# Side-chain replacements in a minibinder against a Vibrio DUF2787 protein

The target is a DUF2787 domain-containing protein from Vibrio: MGSQLVTDKTVSLCFDESNVTVDLSCVPMAIFDLEISDGKRKRYLNLMFTVQTPTHLTQHVIDSQPRIETVLACHFYRHLKSYINYPPHLFYMEEILFHVSQSLYDLQVQWVDLKYIDINKSALMKNNR

The starting minibinder is: MEEVLRLEFSKGNEVVIEIPLSKLGIKLEEISESYDEDEGWYEIEVPKSRSAIYFVFELYDELQENGFEVSPKMILKDGKPVYVIRAKLLQ

Computed backbone of the complex, before any changes:
């Protein structure tokens, strides 16, 4: 991996009372055509988001994308029908993604910024026009 | 050693976006540009890689800040995954 990618511009957060500075990185994640299903219907989830985590965990977060995808798939198995009928606001989906990512406690997720989300009936390959 | 992607959007008023590539780990030759005149979308393509994600995020942000509607996707070209950033000027 290139050691000096965009994440090198991480903003340091200072925790005033502890005199401890934690270097945080915003790790960009792109998930396209993640198959999600509630057992009766299939959809394809597309996400672009950042995960804010301690800098030394950047590669671990990158390597954990399959684990994040698994927890997302589990979430949508329980909730897909509701989201199709009542599409949630972007902020609510960001909170869901934050909880999913944070459930993988070894990633030490501090924040998630959801940049793009789309749920399609067909995988992007169908877009051959 | 300073490679820069320079995008010019010619719709009467020139919009210029420049993205330095030196820190992003991709090469200018990997990036393809096209314009879909039928739908009015500019398309920027880069082969899928970890480094390309950083480029895609930077490009997404720059396009959005310049007033474009941005639609990212991933497609297969010759069996290989490619990120595509589609951009349409909103006004």

All structures and binding outcomes here are computed predictions, not experimental measurements.

## F57L+Y60F

Q: In the binder's first helix, F57 lies against target P28, M29, M48, F49, T50 and K115, while Y60 touches target M48, K115 and Y116. Is F57L+Y60F predicted to bind worse than its parent, the best design so far?

A: Yes, far worse. L57 loses target M29, F49 and T50, and F60 lacks the hydroxyl that hydrogen-bonds to the K115 backbone. Either loss could be responsible.

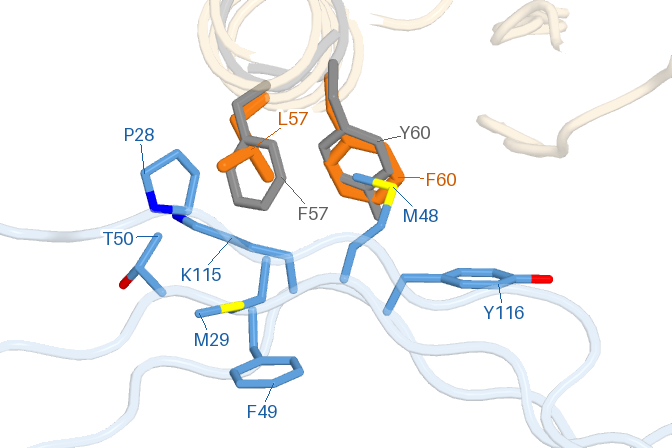
F57L+Y60F beside target P28, M48, K115 and Y116, with old side chains gray, new ones orange and target residues blue. Each close-up shows one of several predicted models, with close polar atoms joined by dashes; the description keeps to bonds found in a majority of the models.

## F57L+P72E

Q: Binder P72, in strand 5, touches target F32, M48 and Y116, sharing M48 with binder F57. Should F57L+P72E be considered a gain-of-binding variant?

A: No, predicted binding falls sharply. The variant cannot be placed reliably on the target. A smaller residue at 57 and a charge facing nonpolar surface may both hurt.

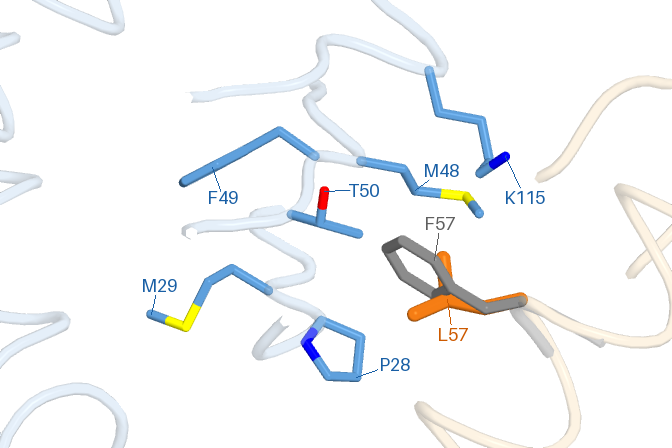
F57L, overlaid on the parent's pose, beside target P28, M29, M48, F49, T50 and K115.

## K73V+M74G

Q: In the binder's strand 5, K73 rests on target L124 and M74 on target F32. Is complex formation favored or disfavored by K73V+M74G?

A: Strongly disfavored, by prediction. The binder shifts; V73 keeps target L124, but G74 only grazes target F32, D33 and M125. Glycine gives up side-chain packing and may loosen the strand.

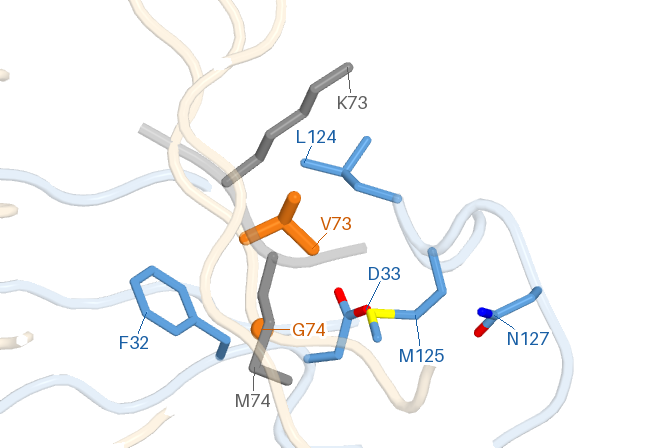
K73V+M74G near target F32, D33, L124 and M125.

## F57Q+Y83E

Q: Binder F57 covers the target patch around P28 and M48, and Y83, in strand 6, touches target F32. Does F57Q+Y83E lose or gain affinity relative to the parent?

A: It loses a great deal of predicted affinity. No dependable binding arrangement emerges, plausibly because two aromatic rings give way to polar groups on a largely hydrophobic surface.

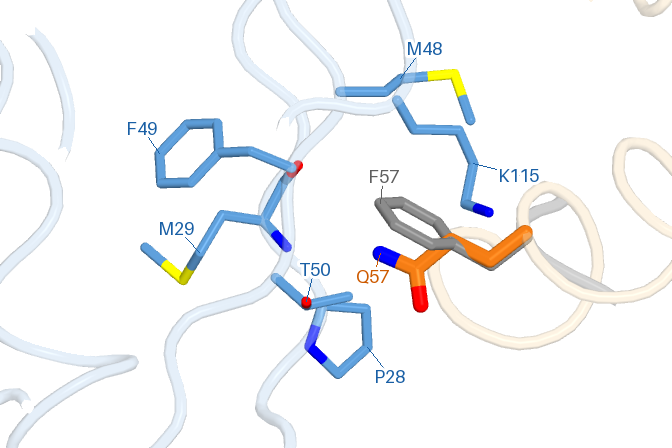
F57Q, superimposed on the parent's pose, near target P28, M48 and K115.

## Y54L+L76F

Q: Y54 in the binder's helix touches target P28, and L76 in strand 5 touches target M125. What would you anticipate from Y54L+L76F?

A: A steep decline in predicted binding. F76 retains target M125, but L54 merely brushes target V6 and P28, and binder R50 stops packing against P28. Poorer coverage of that proline may contribute, as may the bulkier F76.

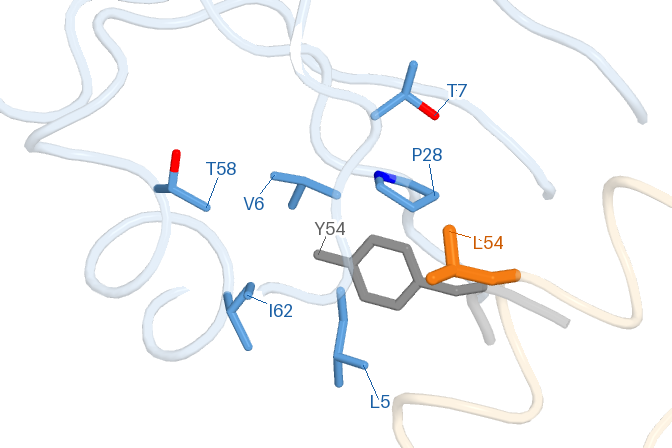
Y54L with target V6, P28 and I62.

## I53T+F57D

Q: On the binder's helix, I53 touches target P28 and A30, while F57 spans the patch including target M48 and K115. Is I53T+F57D worse at binding than the parent?

A: No, they are predicted to be comparable, and the starting design stays the parent. T53 touches target P28 and M29. D57 keeps P28 and forms a salt bridge with target K115, which may offset the considerable loss of packing.

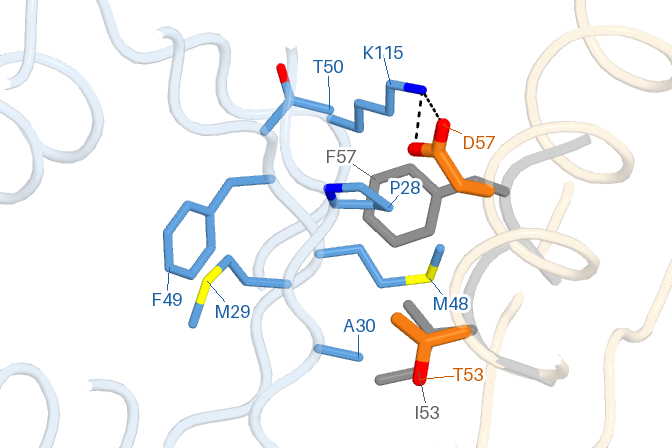
I53T+F57D beside target P28, M29, A30 and K115.

## K73H+M74E

Q: Binder K73 and M74 meet target L124 and F32, respectively. Should K73H+M74E count as a gain-of-binding variant?

A: Yes, it gains predicted binding and becomes the parent. H73 still touches target L124, and E74 target F32, so the contacts do not explain the improvement or show which replacement matters.

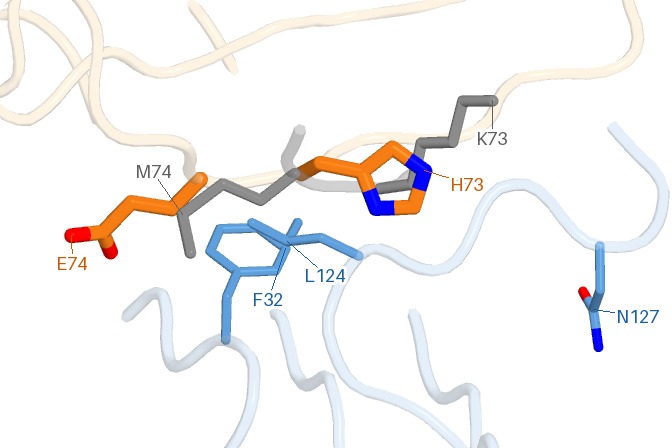
K73H+M74E near target F32, L124 and N127.

## E39S+E74F

Q: Binder E39 sits in a loop without lasting target contact, while E74 touches target F32. Does E39S+E74F favor or disfavor complex formation?

A: It is predicted to disfavor it heavily. S39 remains uninvolved, and F74 touches target F32 and M125 as the binder shifts. The ring may fit only by disturbing the wider interface.

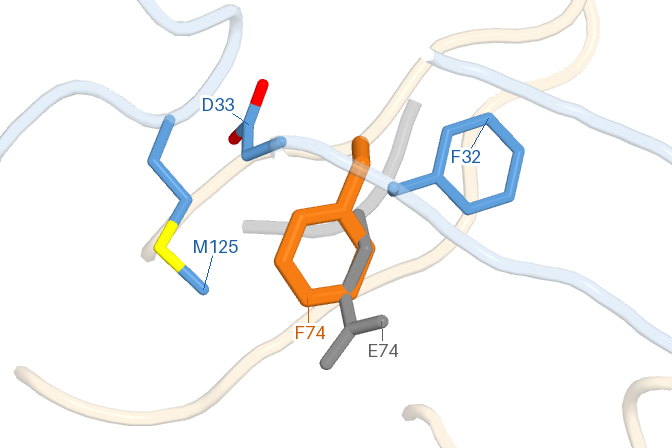
E74F beside target F32, D33 and M125.

## I53L+H73P

Q: Binder I53 lies by target P28 and A30, and H73 against target L124. Could you tell me whether I53L+H73P loses or gains affinity?

A: Computed affinity drops greatly, and the bound position becomes uncertain. Proline lacks a backbone NH and may distort strand 5, while leucine's different branching could also fit poorly.

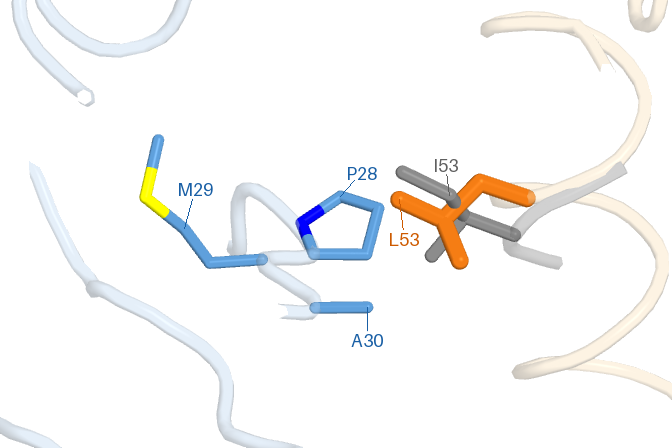
I53L near target P28, M29 and A30.

## R50G+P72R

Q: R50 in the binder's helix touches target P28 and I62 and hydrogen-bonds to the P28 backbone. Binder P72 meets target F32, M48 and Y116. What would you expect from R50G+P72R?

A: A large decline in modelled binding. The binder moves, and R72 keeps proline's partners while adding a hydrogen bond to target Y116. G50, however, only skims target I62 and Q65. Losing the P28 bond and placing flexible glycine in a helix may outweigh any new contacts.

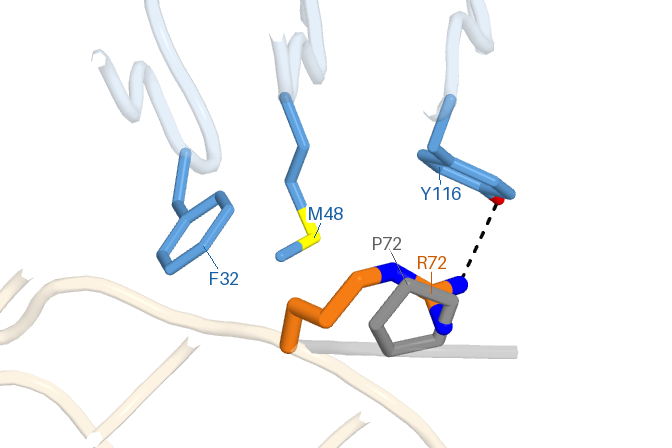
P72R with target F32, M48 and Y116.

## S51A+Y60W

Q: In the binder's helix, S51 has no persistent target contact, and Y60 touches target M48, K115 and Y116. Does S51A+Y60W bind worse than the parent?

A: No, it is predicted to bind better and becomes the parent. W60 keeps the same partners, and A51 has none. The binder resettles, adding contacts from I53 to target M29 and V56 to target F32, and a hydrogen bond from H73 to target D33, while P72 leaves target M48. The broader ring, alanine's preference for helices, or both may help.

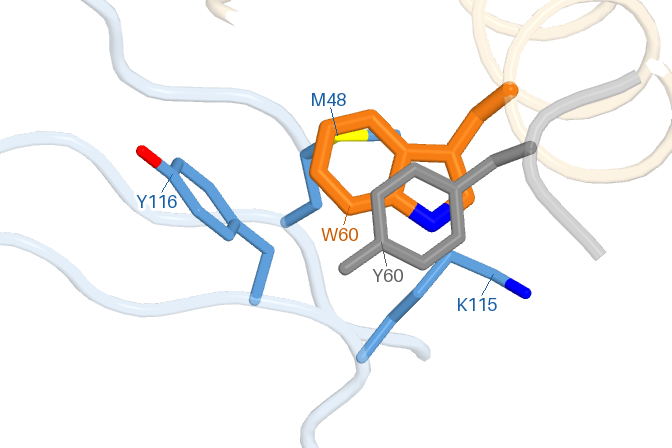
Y60W beside target M48, K115 and Y116.

## R50Y+Y54L

Q: Binder R50 now touches target I62 and hydrogen-bonds to target Q65 and the P28 backbone. Binder Y54 rests on P28. Is R50Y+Y54L a gain-of-binding variant?

A: No, predicted binding is about unchanged, so the parent stays. Y50 lies against target V27, P28 and I62, perhaps compensating for lost hydrogen bonds with packing. L54 keeps target P28, so leucine appears tolerable in this setting.

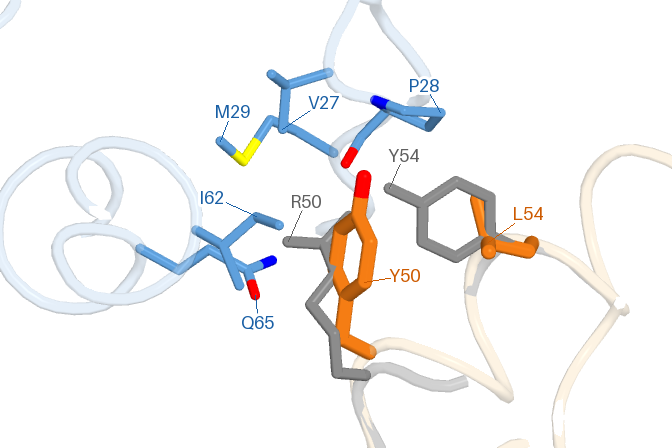
R50Y+Y54L near target V27, P28, I62 and Q65.

## E69I+V70A

Q: In the binder's strand 5, E69 has no regular target partner, and V70 only just reaches target Y116. Is complex formation favored or disfavored by E69I+V70A?

A: Greatly disfavored in the prediction. Contacts at those positions are unchanged, but binder V56 loses target F32, and binder I75 and V84 lose target L124. The effect seems indirect, perhaps through altered packing within the binder.

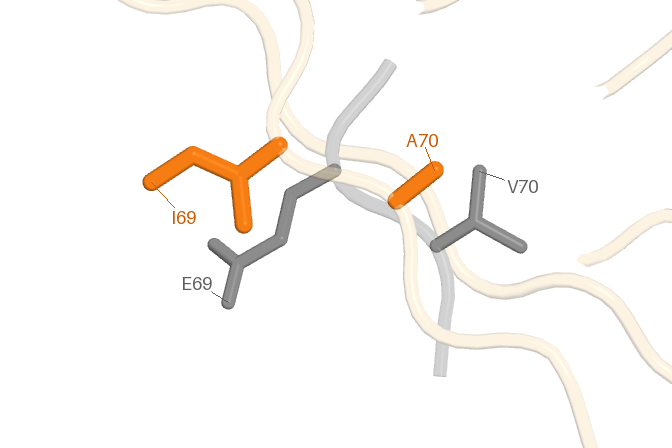
E69I+V70A, with no target residue near enough to draw.

## I53L+F57L

Q: Binder I53 covers target P28, M29 and A30, next to the broad patch under binder F57. Does I53L+F57L lose or gain affinity against the parent?

A: It is expected to lose a great deal. No trustworthy complex is predicted. Both replacements are hydrophobic, which suggests that shape matters here as well as nonpolar character.

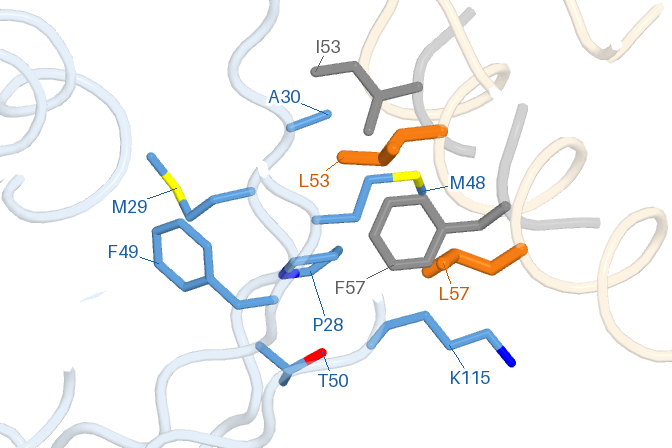
I53L+F57L near target P28, M29, A30 and M48.

## R50Q+F57L

Q: Binder R50 engages target P28, I62 and Q65, and F57 stretches from target P28 to K115. What outcome would you anticipate for R50Q+F57L?

A: A severe decline in predicted binding. Q50 keeps the target P28 bond and I62 contact but loses Q65. L57 again loses target M29, F49 and T50, and the binder shifts, breaking the backbone hydrogen bond from E74 to target D33. Unlike aspartate, leucine offers no salt bridge in return for lost packing, which may explain the difference.

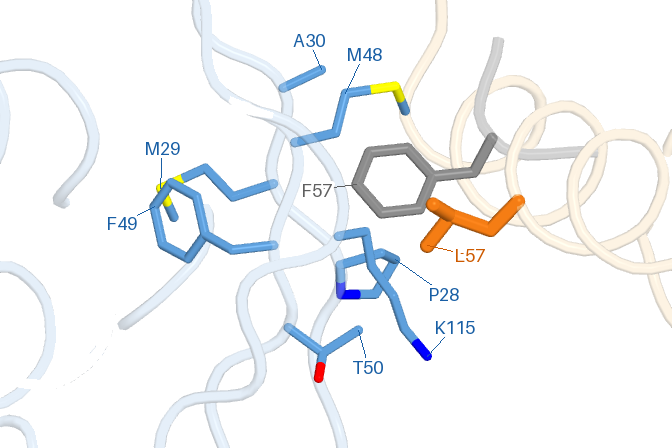
F57L beside target P28, M29, M48, F49, T50 and K115.

## R50Y+H73R

Q: Binder R50 meets target P28, I62 and Q65, while H73 touches target L124 and hydrogen-bonds to target D33. Is R50Y+H73R worse at binding than the parent?

A: Yes, it is predicted to be worse. Y50 keeps target P28 and I62, but R73 retains only target L124, and binder E74 also loses its bond to D33. Since R50Y is tolerated alongside Y54L, the lost D33 bonds are a plausible cause, though H73R is never tested alone.

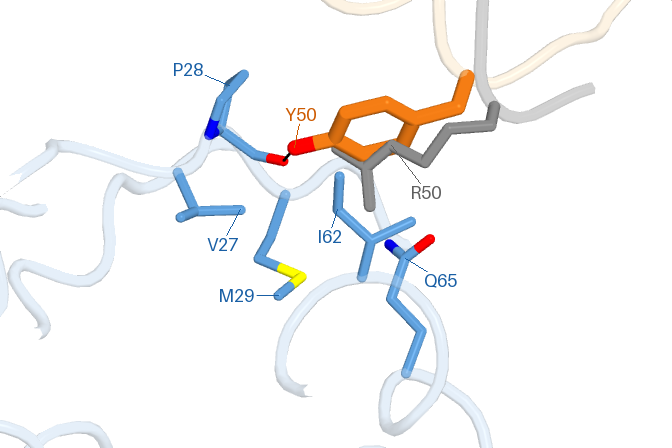
R50Y with target V27, P28, I62 and Q65.

## The resulting design

The best design carries K73H+M74E and S51A+Y60W. It is predicted to bind better than the start, with a confidently modelled interface.

Its sequence is: MEEVLRLEFSKGNEVVIEIPLSKLGIKLEEISESYDEDEGWYEIEVPKSRAAIYFVFELWDELQENGFEVSPHEILKDGKPVYVIRAKLLQ

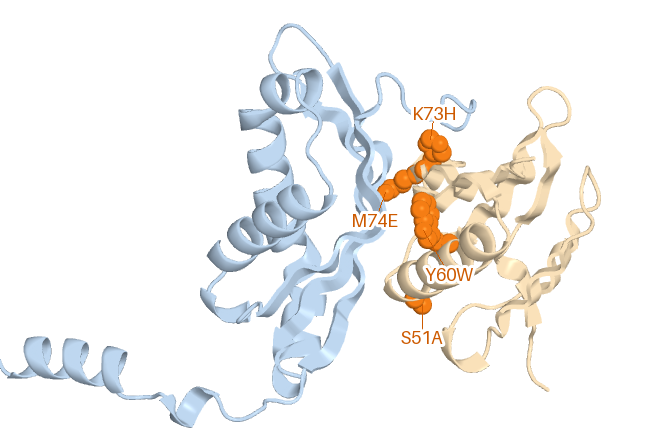
The whole final complex, with the target pale blue, the binder pale orange and side chains changed from the start as orange spheres.

## What this target wants from a binder

The predictions favor a helix that covers target P28, M29, A30, M48 and Y116 with well-fitted hydrophobic side chains: binder I53, V56, F57 and W60, the last introduced together with A51. Target K115 pairs with binder D61, and an acid at 57 is also tolerated alongside T53. Binder position 50 suits a large residue reaching target P28 and I62, either arginine or, together with L54, tyrosine.

Along the binder's strand 5, they favor P72 against target F32 and Y116, H73 and the E74 backbone hydrogen-bonded to target D33, and I75 against target L124.

They disfavor every variant containing F57L, as well as those with glycine at binder 50 or 74, proline or arginine at 73, leucine at 53, phenylalanine at 74 or 76, a charge at 72 or 83, or E69I+V70A. Because all replacements come in pairs, these warnings apply most firmly to the combinations tried.